Mutating an antibody Fv against a HicA family toxin

The target is a bacterial type II toxin-antitoxin system HicA family toxin: MTKLPRLKGQELIAALRKAGFEVLRVKGSHHFLQHPDGRRTVVPVHRGETIGPGLMGKILSDCEITPEELLKLL

The starting Fv, numbered sequentially along each chain, is: VH: QVQLQQSGAELVRPGTSVKVSCKASGYTFTSSIMEWIKQRPGQGLEWIGVIAPFYGITNYNEKFRVKATLTADKSSSTAYMQLSSLTSDDSAVYFCARSTRNYWGQGTLVTVSA VL: DIVMTQAAPSVPVTPGESVSISCRSSKSLRSKNGNYFLFWFLQRPGQSPQVLIYRASERFSGVPDRFSGSGSGTAFTLRISRVEAEDVGVYYCMQNRVFDDTFGSGTRLEIK

Modelled complex:
Amino acid sequence: MTKLPRLKGQELIAALRKAGFEVLRVKGSHHFLQHPDGRRTVVPVHRGETIGPGLMGKILSDCEITPEELLKLL
Amino acid sequence: QVQLQQSGAELVRPGTSVKVSCKASGYTFTSSIMEWIKQRPGQGLEWIGVIAPFYGITNYNEKFRVKATLTADKSSSTAYMQLSSLTSDDSAVYFCARSTRNYWGQGTLVTVSA
Amino acid sequence: DIVMTQAAPSVPVTPGESVSISCRSSKSLRSKNGNYFLFWFLQRPGQSPQVLIYRASERFSGVPDRFSGSGSGTAFTLRISRVEAEDVGVYYCMQNRVFDDTFGSGTRLEIK
């Protein structure tokens, strides 16, 4: 069973960009990303903080990316 | 199968509010962002905004920031849109859709009439 | 904001023939990876919009291959070959290049 990596928001955004997502709007700490195929997600970016496992799972579900696929994008 | 079931048609008076529901089934409600779209009769489609149901985070088209309030109830897998201070310009069909735009609710007709 | 323009409000077609529907954007819809942030929808009478094409040229699952999308930059075309009676409806383009989606005004396909 592949464990979710502990990433900061900026690191997750960088991985998602490699998967074709772009940051299209920022509202406070919330970065709104969209892929050309319509998939959208929100990544919170707080300096020095990692994304918790519950939220990480939700973001990956929004993006339809498995933990294994995410690891390849790091 | 993924379904988005919207509440029934509404006939309402100017100056009041209305709340449209969109109940999701066939997928985990909190795992996808929900879109809302307006279509006036004989006119095109306008994007209203989105809600991320996991935390209730929203983002609105500026045109609708005051008019519409998007909420979600995770326990019932239902998204809501409230329209306030209704005028005849708010008479339209309102759709919910998943962010991939491949699943849409059936639409809710809102008619604002004195 | 990106303005989407569909110059033709309606297009007549004889069943079995082909038709093209045009859409222009006020700004480039190109992604950093070379894809396009452009959807095509069909709305049949009394129904919700249905996705036909995403990324300008990719058919959604279950969409017949007689529907095809093309174009680049700011100019896009939906082509429908061998038009059938069930293709009647309004065709919308939509950009999702900026966060606030915007739609073209629609082009009604009319069977003669």
């Amino acid at each position: 069973m592949t464990k979710l990596p502990r990433l900061k928001g900026q690191e997750l955004i960088a991985a998602l960009r490699k998967a074709g997502f772009e940051v299209l709007r920022v509202k406070g700490s919330h970065h709104f990303l969209q892929h050309p195929d319509g998939r959208r997600t929100v990544v919170p970016v707080h300096r020095g903080e990692t994304i918790g496992p519950g939220l990480m799972g939700k973001i990956l579900s929004d993006c339809e990316i498995t933990p294994e696929e995410l690891l390849k994008l790091l | 199968q993924v379904q988005l079931q919207q509440s029934g048609a509404e006939l309402v008076r100017p100056g009041t509010s209305v709340k449209v529901s969109c109940k999701a089934s066939g997928y985990t409600f909190t795992s996808s962002i929900m879109e809302w779209i307006k279509q006036r009769p004989g006119q095109g489609l306008e994007w209203i905004g989105v809600i991320a149901p996991f935390y209730g985070i929203t983002n609105y088209n500026e045109k609708f920031r005051v008019k519409a309030t998007l909420t979600a109830d995770k326990s019932s897998s239902t998204a809501y849109m409230q329209l306030s201070s209704l005028t005849s310009d708010d008479s339209a069909v309102y759709f919910c859709a998943r962010s991939t735009r491949n699943y849409w609710g059936q639409g809710t007709l809102v008619t604002v009439s004195a | 904001d990106i303005v989407m323009t569909q110059a033709a409000p309606s297009v007549p077609v004889t069943p079995g023939e082909s038709v093209s529907i045009s859409c222009r954007s006020s700004k480039s819809l190109r992604s950093k990876n070379g894809n396009y942030f452009l959807f095509w929808f069909l709305q049949r009478p009394g129904q919700s919009p249905q996705v036909l094409i995403y990324r300008a040229s990719e058919r959604f699952s279950g969409v017949p291959d007689r529907f095809s999308g093309s174009g680049s930059g700011t100019a896009f075309t939906l082509r429908i070959s061998r038009v059938e009676a069930e293709d009647v409806g309004v065709y919308y383009c939509m950009q999702n290049r900026v966060f606030d989606d915007t739609f073209g005004s629609g082009t009604r396909l009319e069977i003669k």

All structures here are predicted, and every binding outcome is computed from their interfaces rather than measured.

The first mutant is heavy R101Q. In CDR-H3, the arginine hydrogen-bonds to target Q34 and the G38 backbone, close to the like charge of target R40. The result is a large predicted loss. Glutamine finds no lasting contact, so any relief from repulsion seems to be outweighed by giving up arginine's reach.

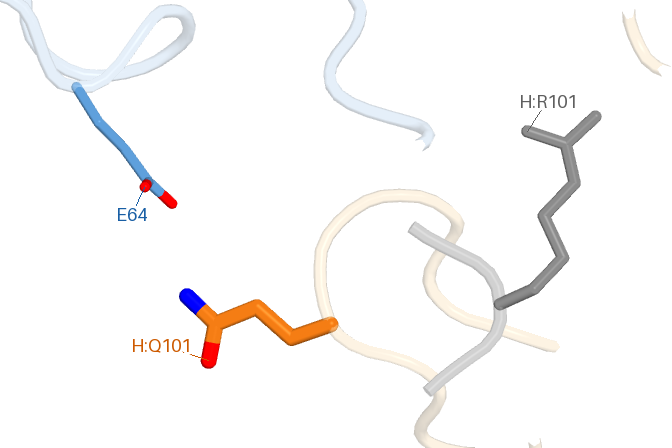
Heavy R101Q near target E64, with the old binder laid onto the new pose, the old side chain gray, the new one orange and the target blue. Here and below, any dashes link polar atoms that lie close in one sampled model; the text follows the consensus of the predictions, so the two can differ.

Light F99D replaces a CDR-L3 ring that rests against target L24, R25, F32 and R40. This mutant is expected to be a weaker binder. Aspartate forms a salt bridge with R25 but no longer lies against F32 or R40, and the charge pair probably cannot repay that lost surface.

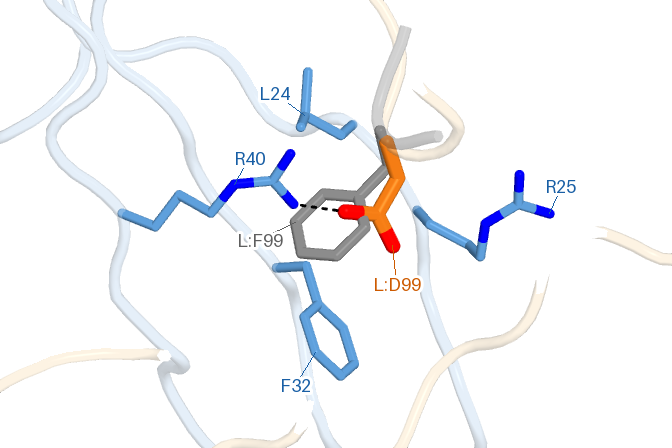
Light F99D with target L24, R25, F32 and R40.

Heavy R101W exchanges the arginine that bonds to target Q34 and G38 for a bulky aromatic. A predicted loss follows. Tryptophan makes no consistent contact, and light N96 loses its hydrogen bond to the target P36 backbone. Bulk alone apparently cannot stand in for arginine.

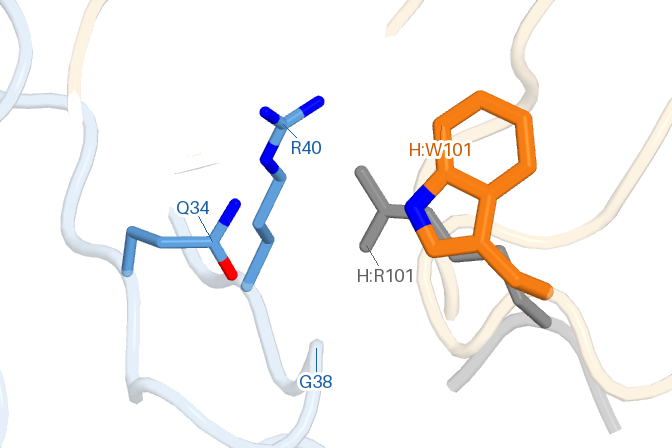
Heavy R101W with target Q34, G38 and R40.

Heavy E35A and light D100S change two acids that form salt bridges with target R40 and R25, respectively. Together they bring a large predicted loss. Both bridges vanish, and heavy S99 also leaves R40. Stripping two target arginines of acidic partners is the likely cost, though this mutant cannot apportion it.

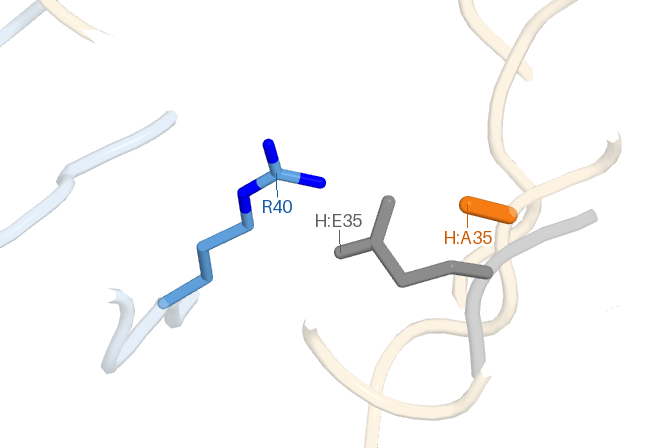
Heavy E35A with target R40.

Light F37R alters a CDR-L1 ring lying across target E22, H35 and P36. The mutant is expected to be a much weaker binder. Arginine pairs with E22 and still meets P36, but lets go of H35. This patch may value a flat, nonpolar face above an added salt bridge.

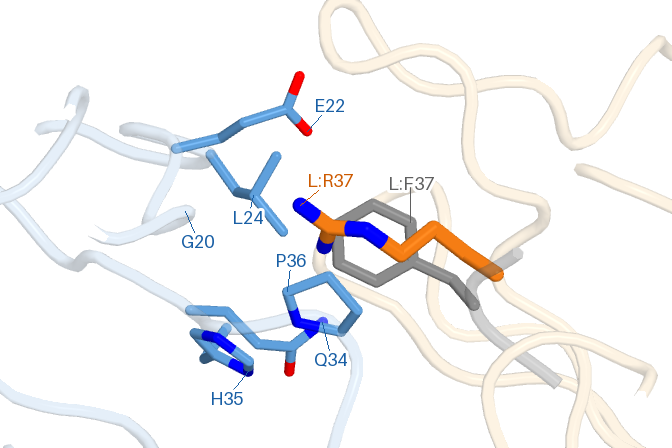
Light F37R with target E22, H35, P36 and their neighbors.

Light N96D changes a CDR-L3 amide that hydrogen-bonds to target Q34 and the P36 backbone. The outcome is a predicted loss. The Q34 contacts survive, but the P36 bond does not. Aspartate has no hydrogen to donate to a backbone carbonyl, which plausibly explains the difference.

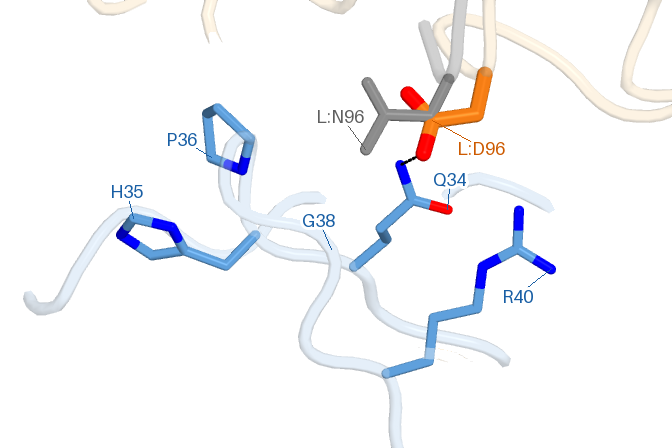
Light N96D with target Q34, H35, P36, G38 and R40.

Heavy R101Y and light N96I replace two hydrogen-bond partners of target Q34. This pair is expected to give a weaker binder. Tyrosine only grazes target R40, while isoleucine stays against Q34 without the former side-chain bonds. New contacts between heavy T100 and target G38 apparently do not make up for the missing polar groups.

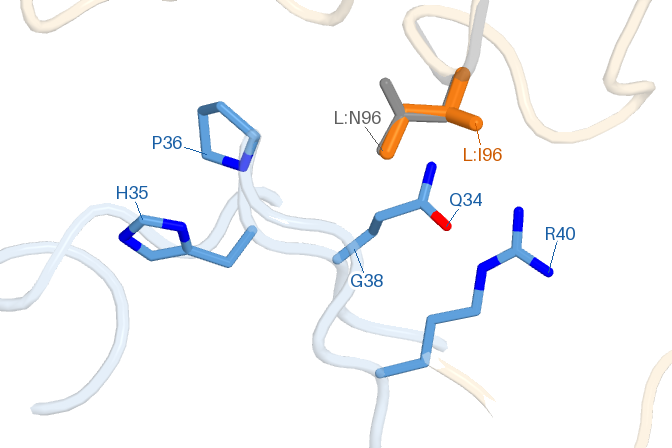
Light N96I with target Q34, H35, P36, G38 and R40.

Heavy I33R comes with light Y36V. The CDR-H1 isoleucine sits against target R40 and T41, while the tyrosine merely brushes target P36. The combination is a predicted loss. Arginine adds a salt bridge to target D62 and a bond to the R40 backbone, but heavy I57 and T58 lose their hold on target H30, F32 and K27. Accommodating the long side chain may displace CDR-H2, although the valine could contribute.

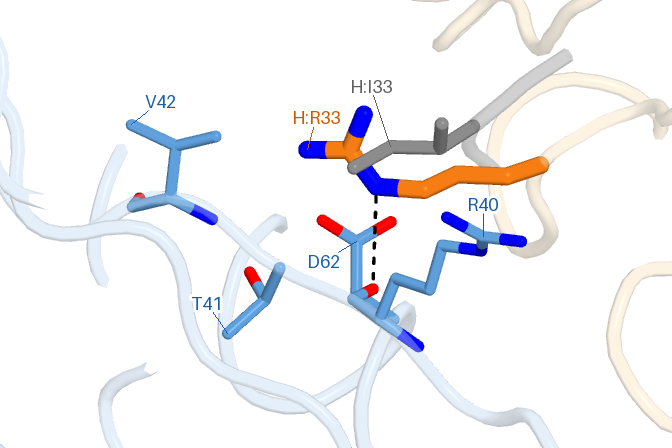
Heavy I33R with target R40, T41, V42 and D62.

Light D100F removes the CDR-L3 acid paired with target R25. Predicted binding is essentially unchanged, and the starting design remains the current lead. Phenylalanine hardly reaches R25, so that salt bridge looks dispensable. By inference, heavy E35A is the likelier source of the predicted loss when both acids are replaced.

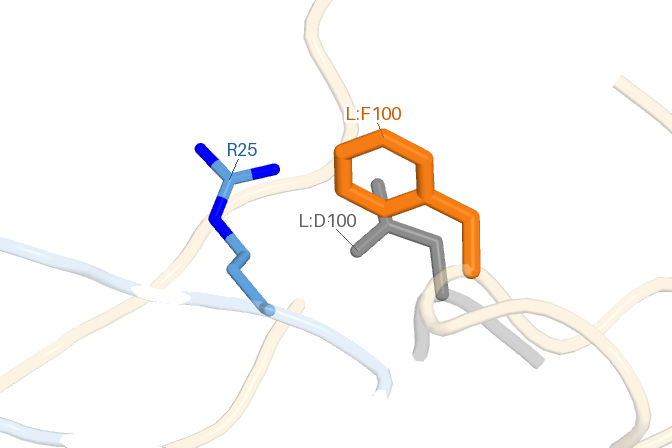
Light D100F with target R25.

Heavy I33L swaps the isoleucine against target R40 and T41 for its isomer. This is a predicted gain, and the mutant becomes the current lead. Leucine keeps both contacts and reaches target D62, while heavy T30 bonds to target K58 and heavy I57 meets target V42. Moving the branch farther from the backbone may let the neighboring loops settle closer.

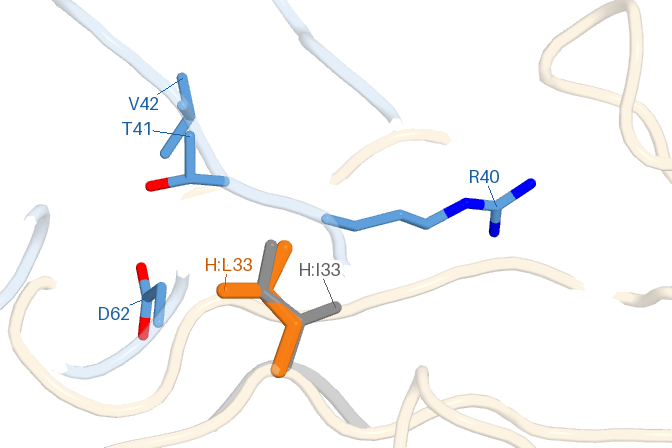
Heavy I33L with target R40, T41, V42 and D62.

On that background, light N96H replaces the asparagine bonded to target Q34 and the P36 backbone. The mutant is expected to be a stronger binder and takes over as the current lead. Histidine retains those bonds and lays its ring against P36, probably benefiting from being both a donor and a flat surface. Elsewhere, the heavy S32 backbone bonds to target D62 as heavy L33 leaves it. Heavy R101 loses its bonds to target Q34 and G38, so these are apparently not essential here.

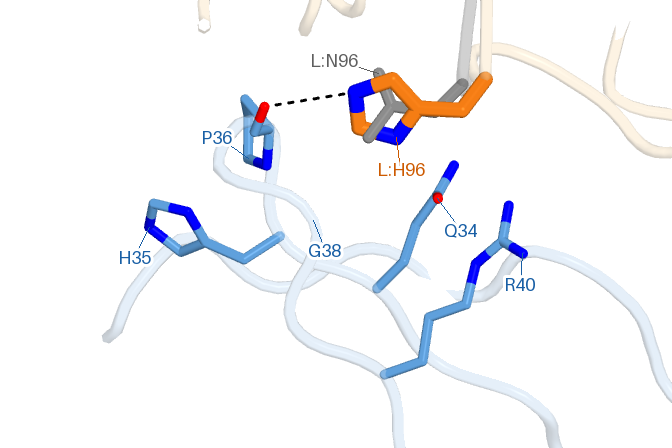
Light N96H with target Q34, H35, P36, G38 and R40.

Heavy L33T and light F37Y introduce hydroxyls where leucine meets target R40 and T41 and phenylalanine covers target E22, Q34, H35 and P36. The predicted loss is large. Threonine gives up T41, and tyrosine trades close packing with E22 for a hydrogen bond. Reduced nonpolar contact at either site could be responsible.

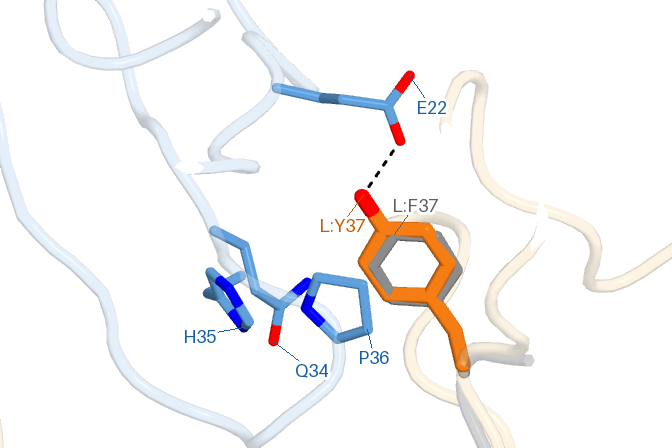
Light F37Y with target E22, Q34, H35 and P36.

Heavy T100P changes the CDR-H3 residue resting on target R39. A much weaker binder is expected. Proline touches target G38 instead, and heavy S99 comes away from target R40. Proline's constrained backbone probably reshapes this short loop.

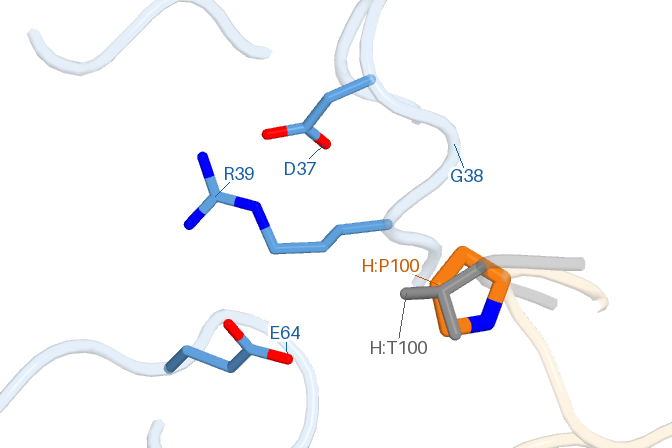
Heavy T100P with target D37, G38, R39 and E64.

Heavy Y55L and light Y54N replace two tyrosines, the first in CDR-H2 against target V42 and L55, the second in the framework against target D37. They yield a predicted gain, and both enter the current lead. Leucine keeps the contact with target L55, asparagine adds a hydrogen bond to the D37 backbone, and light R55 now touches D37 too. A closer fit around D37 is a reasonable explanation, but neither mutation is tested alone.

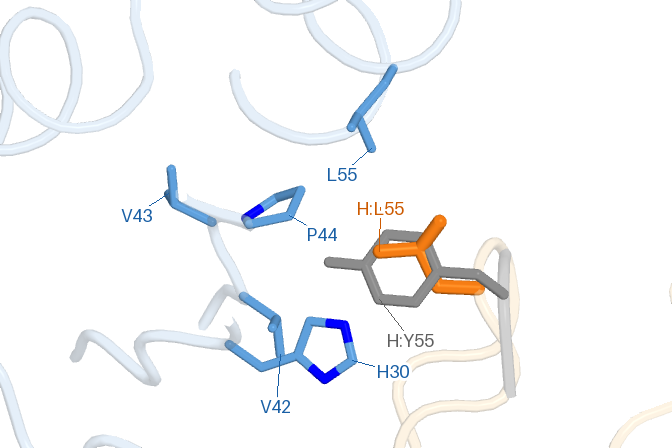
Heavy Y55L with target H30, V42, V43, P44 and L55.

Heavy F54Y adds a hydroxyl to the CDR-H2 ring lying against target L55 and K58. Predicted binding stays about level, so the current lead stands. Tyrosine makes the same contacts, and its hydroxyl appears to find no partner.

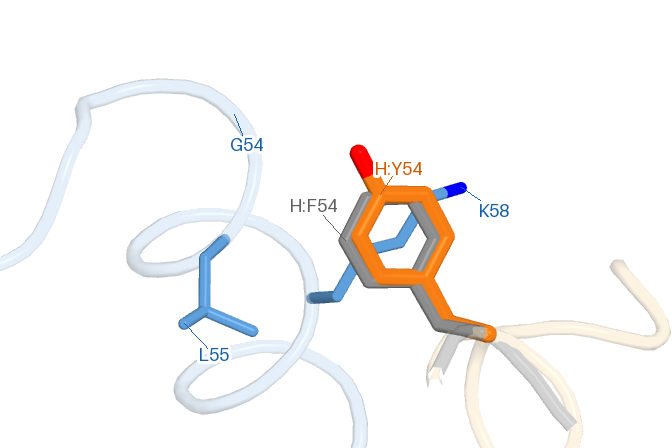
Heavy F54Y with target G54, L55 and K58.

Heavy S31N is combined with heavy F54Y. The serine only skims target K58, S61 and D62, while the phenylalanine contacts target L55 and K58. There is no appreciable predicted change, and neither mutation is kept. Tyrosine preserves the ring's contacts, and asparagine bonds to K58, touches S61 and makes a backbone bond with D62. The contacts do not explain why these additions bring no benefit.

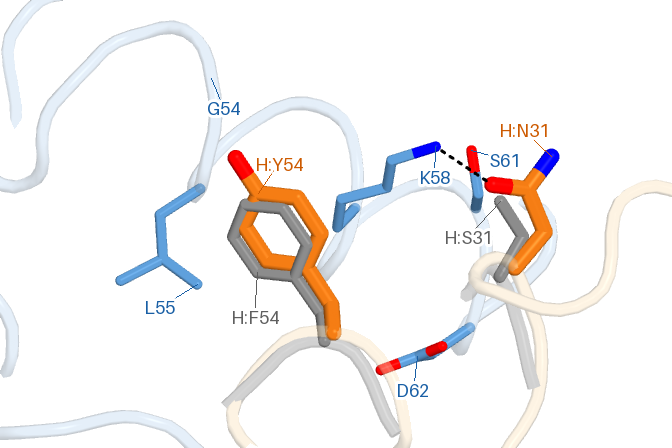
Heavy F54Y and S31N with target G54, L55, K58, S61 and D62.

Light F39R and light F99M replace two rings, one against target D37 and G38, the other against target L24, R25, F32 and R40. This mutant is expected to be a weaker binder. Arginine bonds to the D37 backbone while light N54 loses its own bond there, and methionine holds only L24 and R25. Lost aromatic packing at either site is a likely cause.

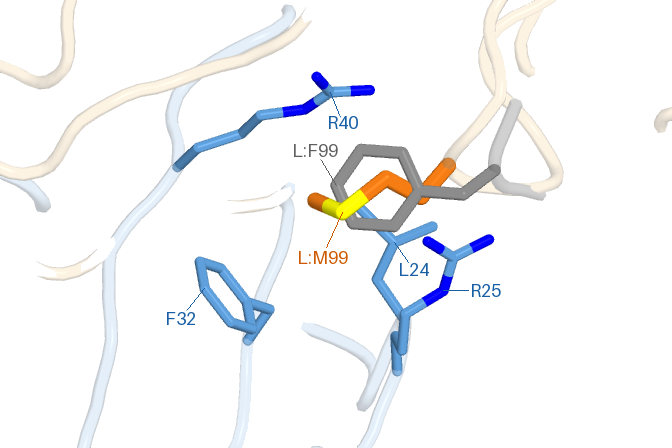
Light F99M with target L24, R25, F32 and R40.

The best design overall carries heavy I33L and Y55L with light Y54N and N96H, and is expected to be a much stronger binder than the start: VH: QVQLQQSGAELVRPGTSVKVSCKASGYTFTSSLMEWIKQRPGQGLEWIGVIAPFLGITNYNEKFRVKATLTADKSSSTAYMQLSSLTSDDSAVYFCARSTRNYWGQGTLVTVSA VL: DIVMTQAAPSVPVTPGESVSISCRSSKSLRSKNGNYFLFWFLQRPGQSPQVLINRASERFSGVPDRFSGSGSGTAFTLRISRVEAEDVGVYYCMQHRVFDDTFGSGTRLEIK

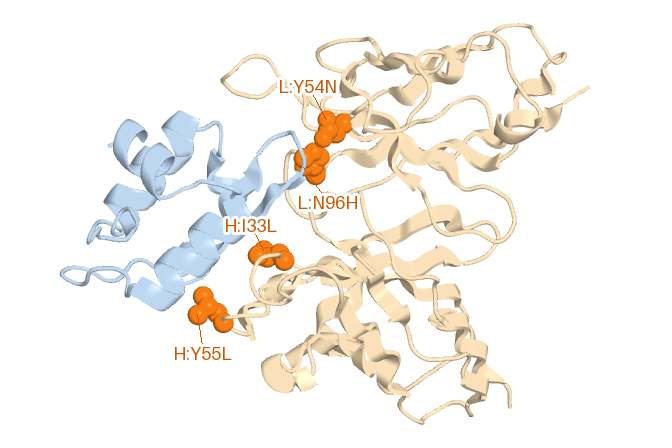
The whole final complex, with the target pale blue, the binder pale orange and the side chains that differ from the start as orange spheres.

For this target, the predictions favor acidic partners for target R40, supplied by heavy E35 and light D101, whereas the acid at light 100 appears optional. They favor phenylalanine at light 99 against target L24, R25, F32 and R40, at light 37 over target H35 and P36, and possibly at light 39. Heavy 33 does best with leucine, a medium-sized nonpolar side chain, and heavy 54 accepts either phenylalanine or tyrosine. The target backbone at P36 and D37 suits compact hydrogen-bond donors: histidine at light 96, and asparagine at light 54, the latter supported only together with leucine at heavy 55.

The predictions argue against proline at heavy 100, against the replacements tried for heavy R101, and against trading well-seated nonpolar side chains for charged ones, even when a new salt bridge forms.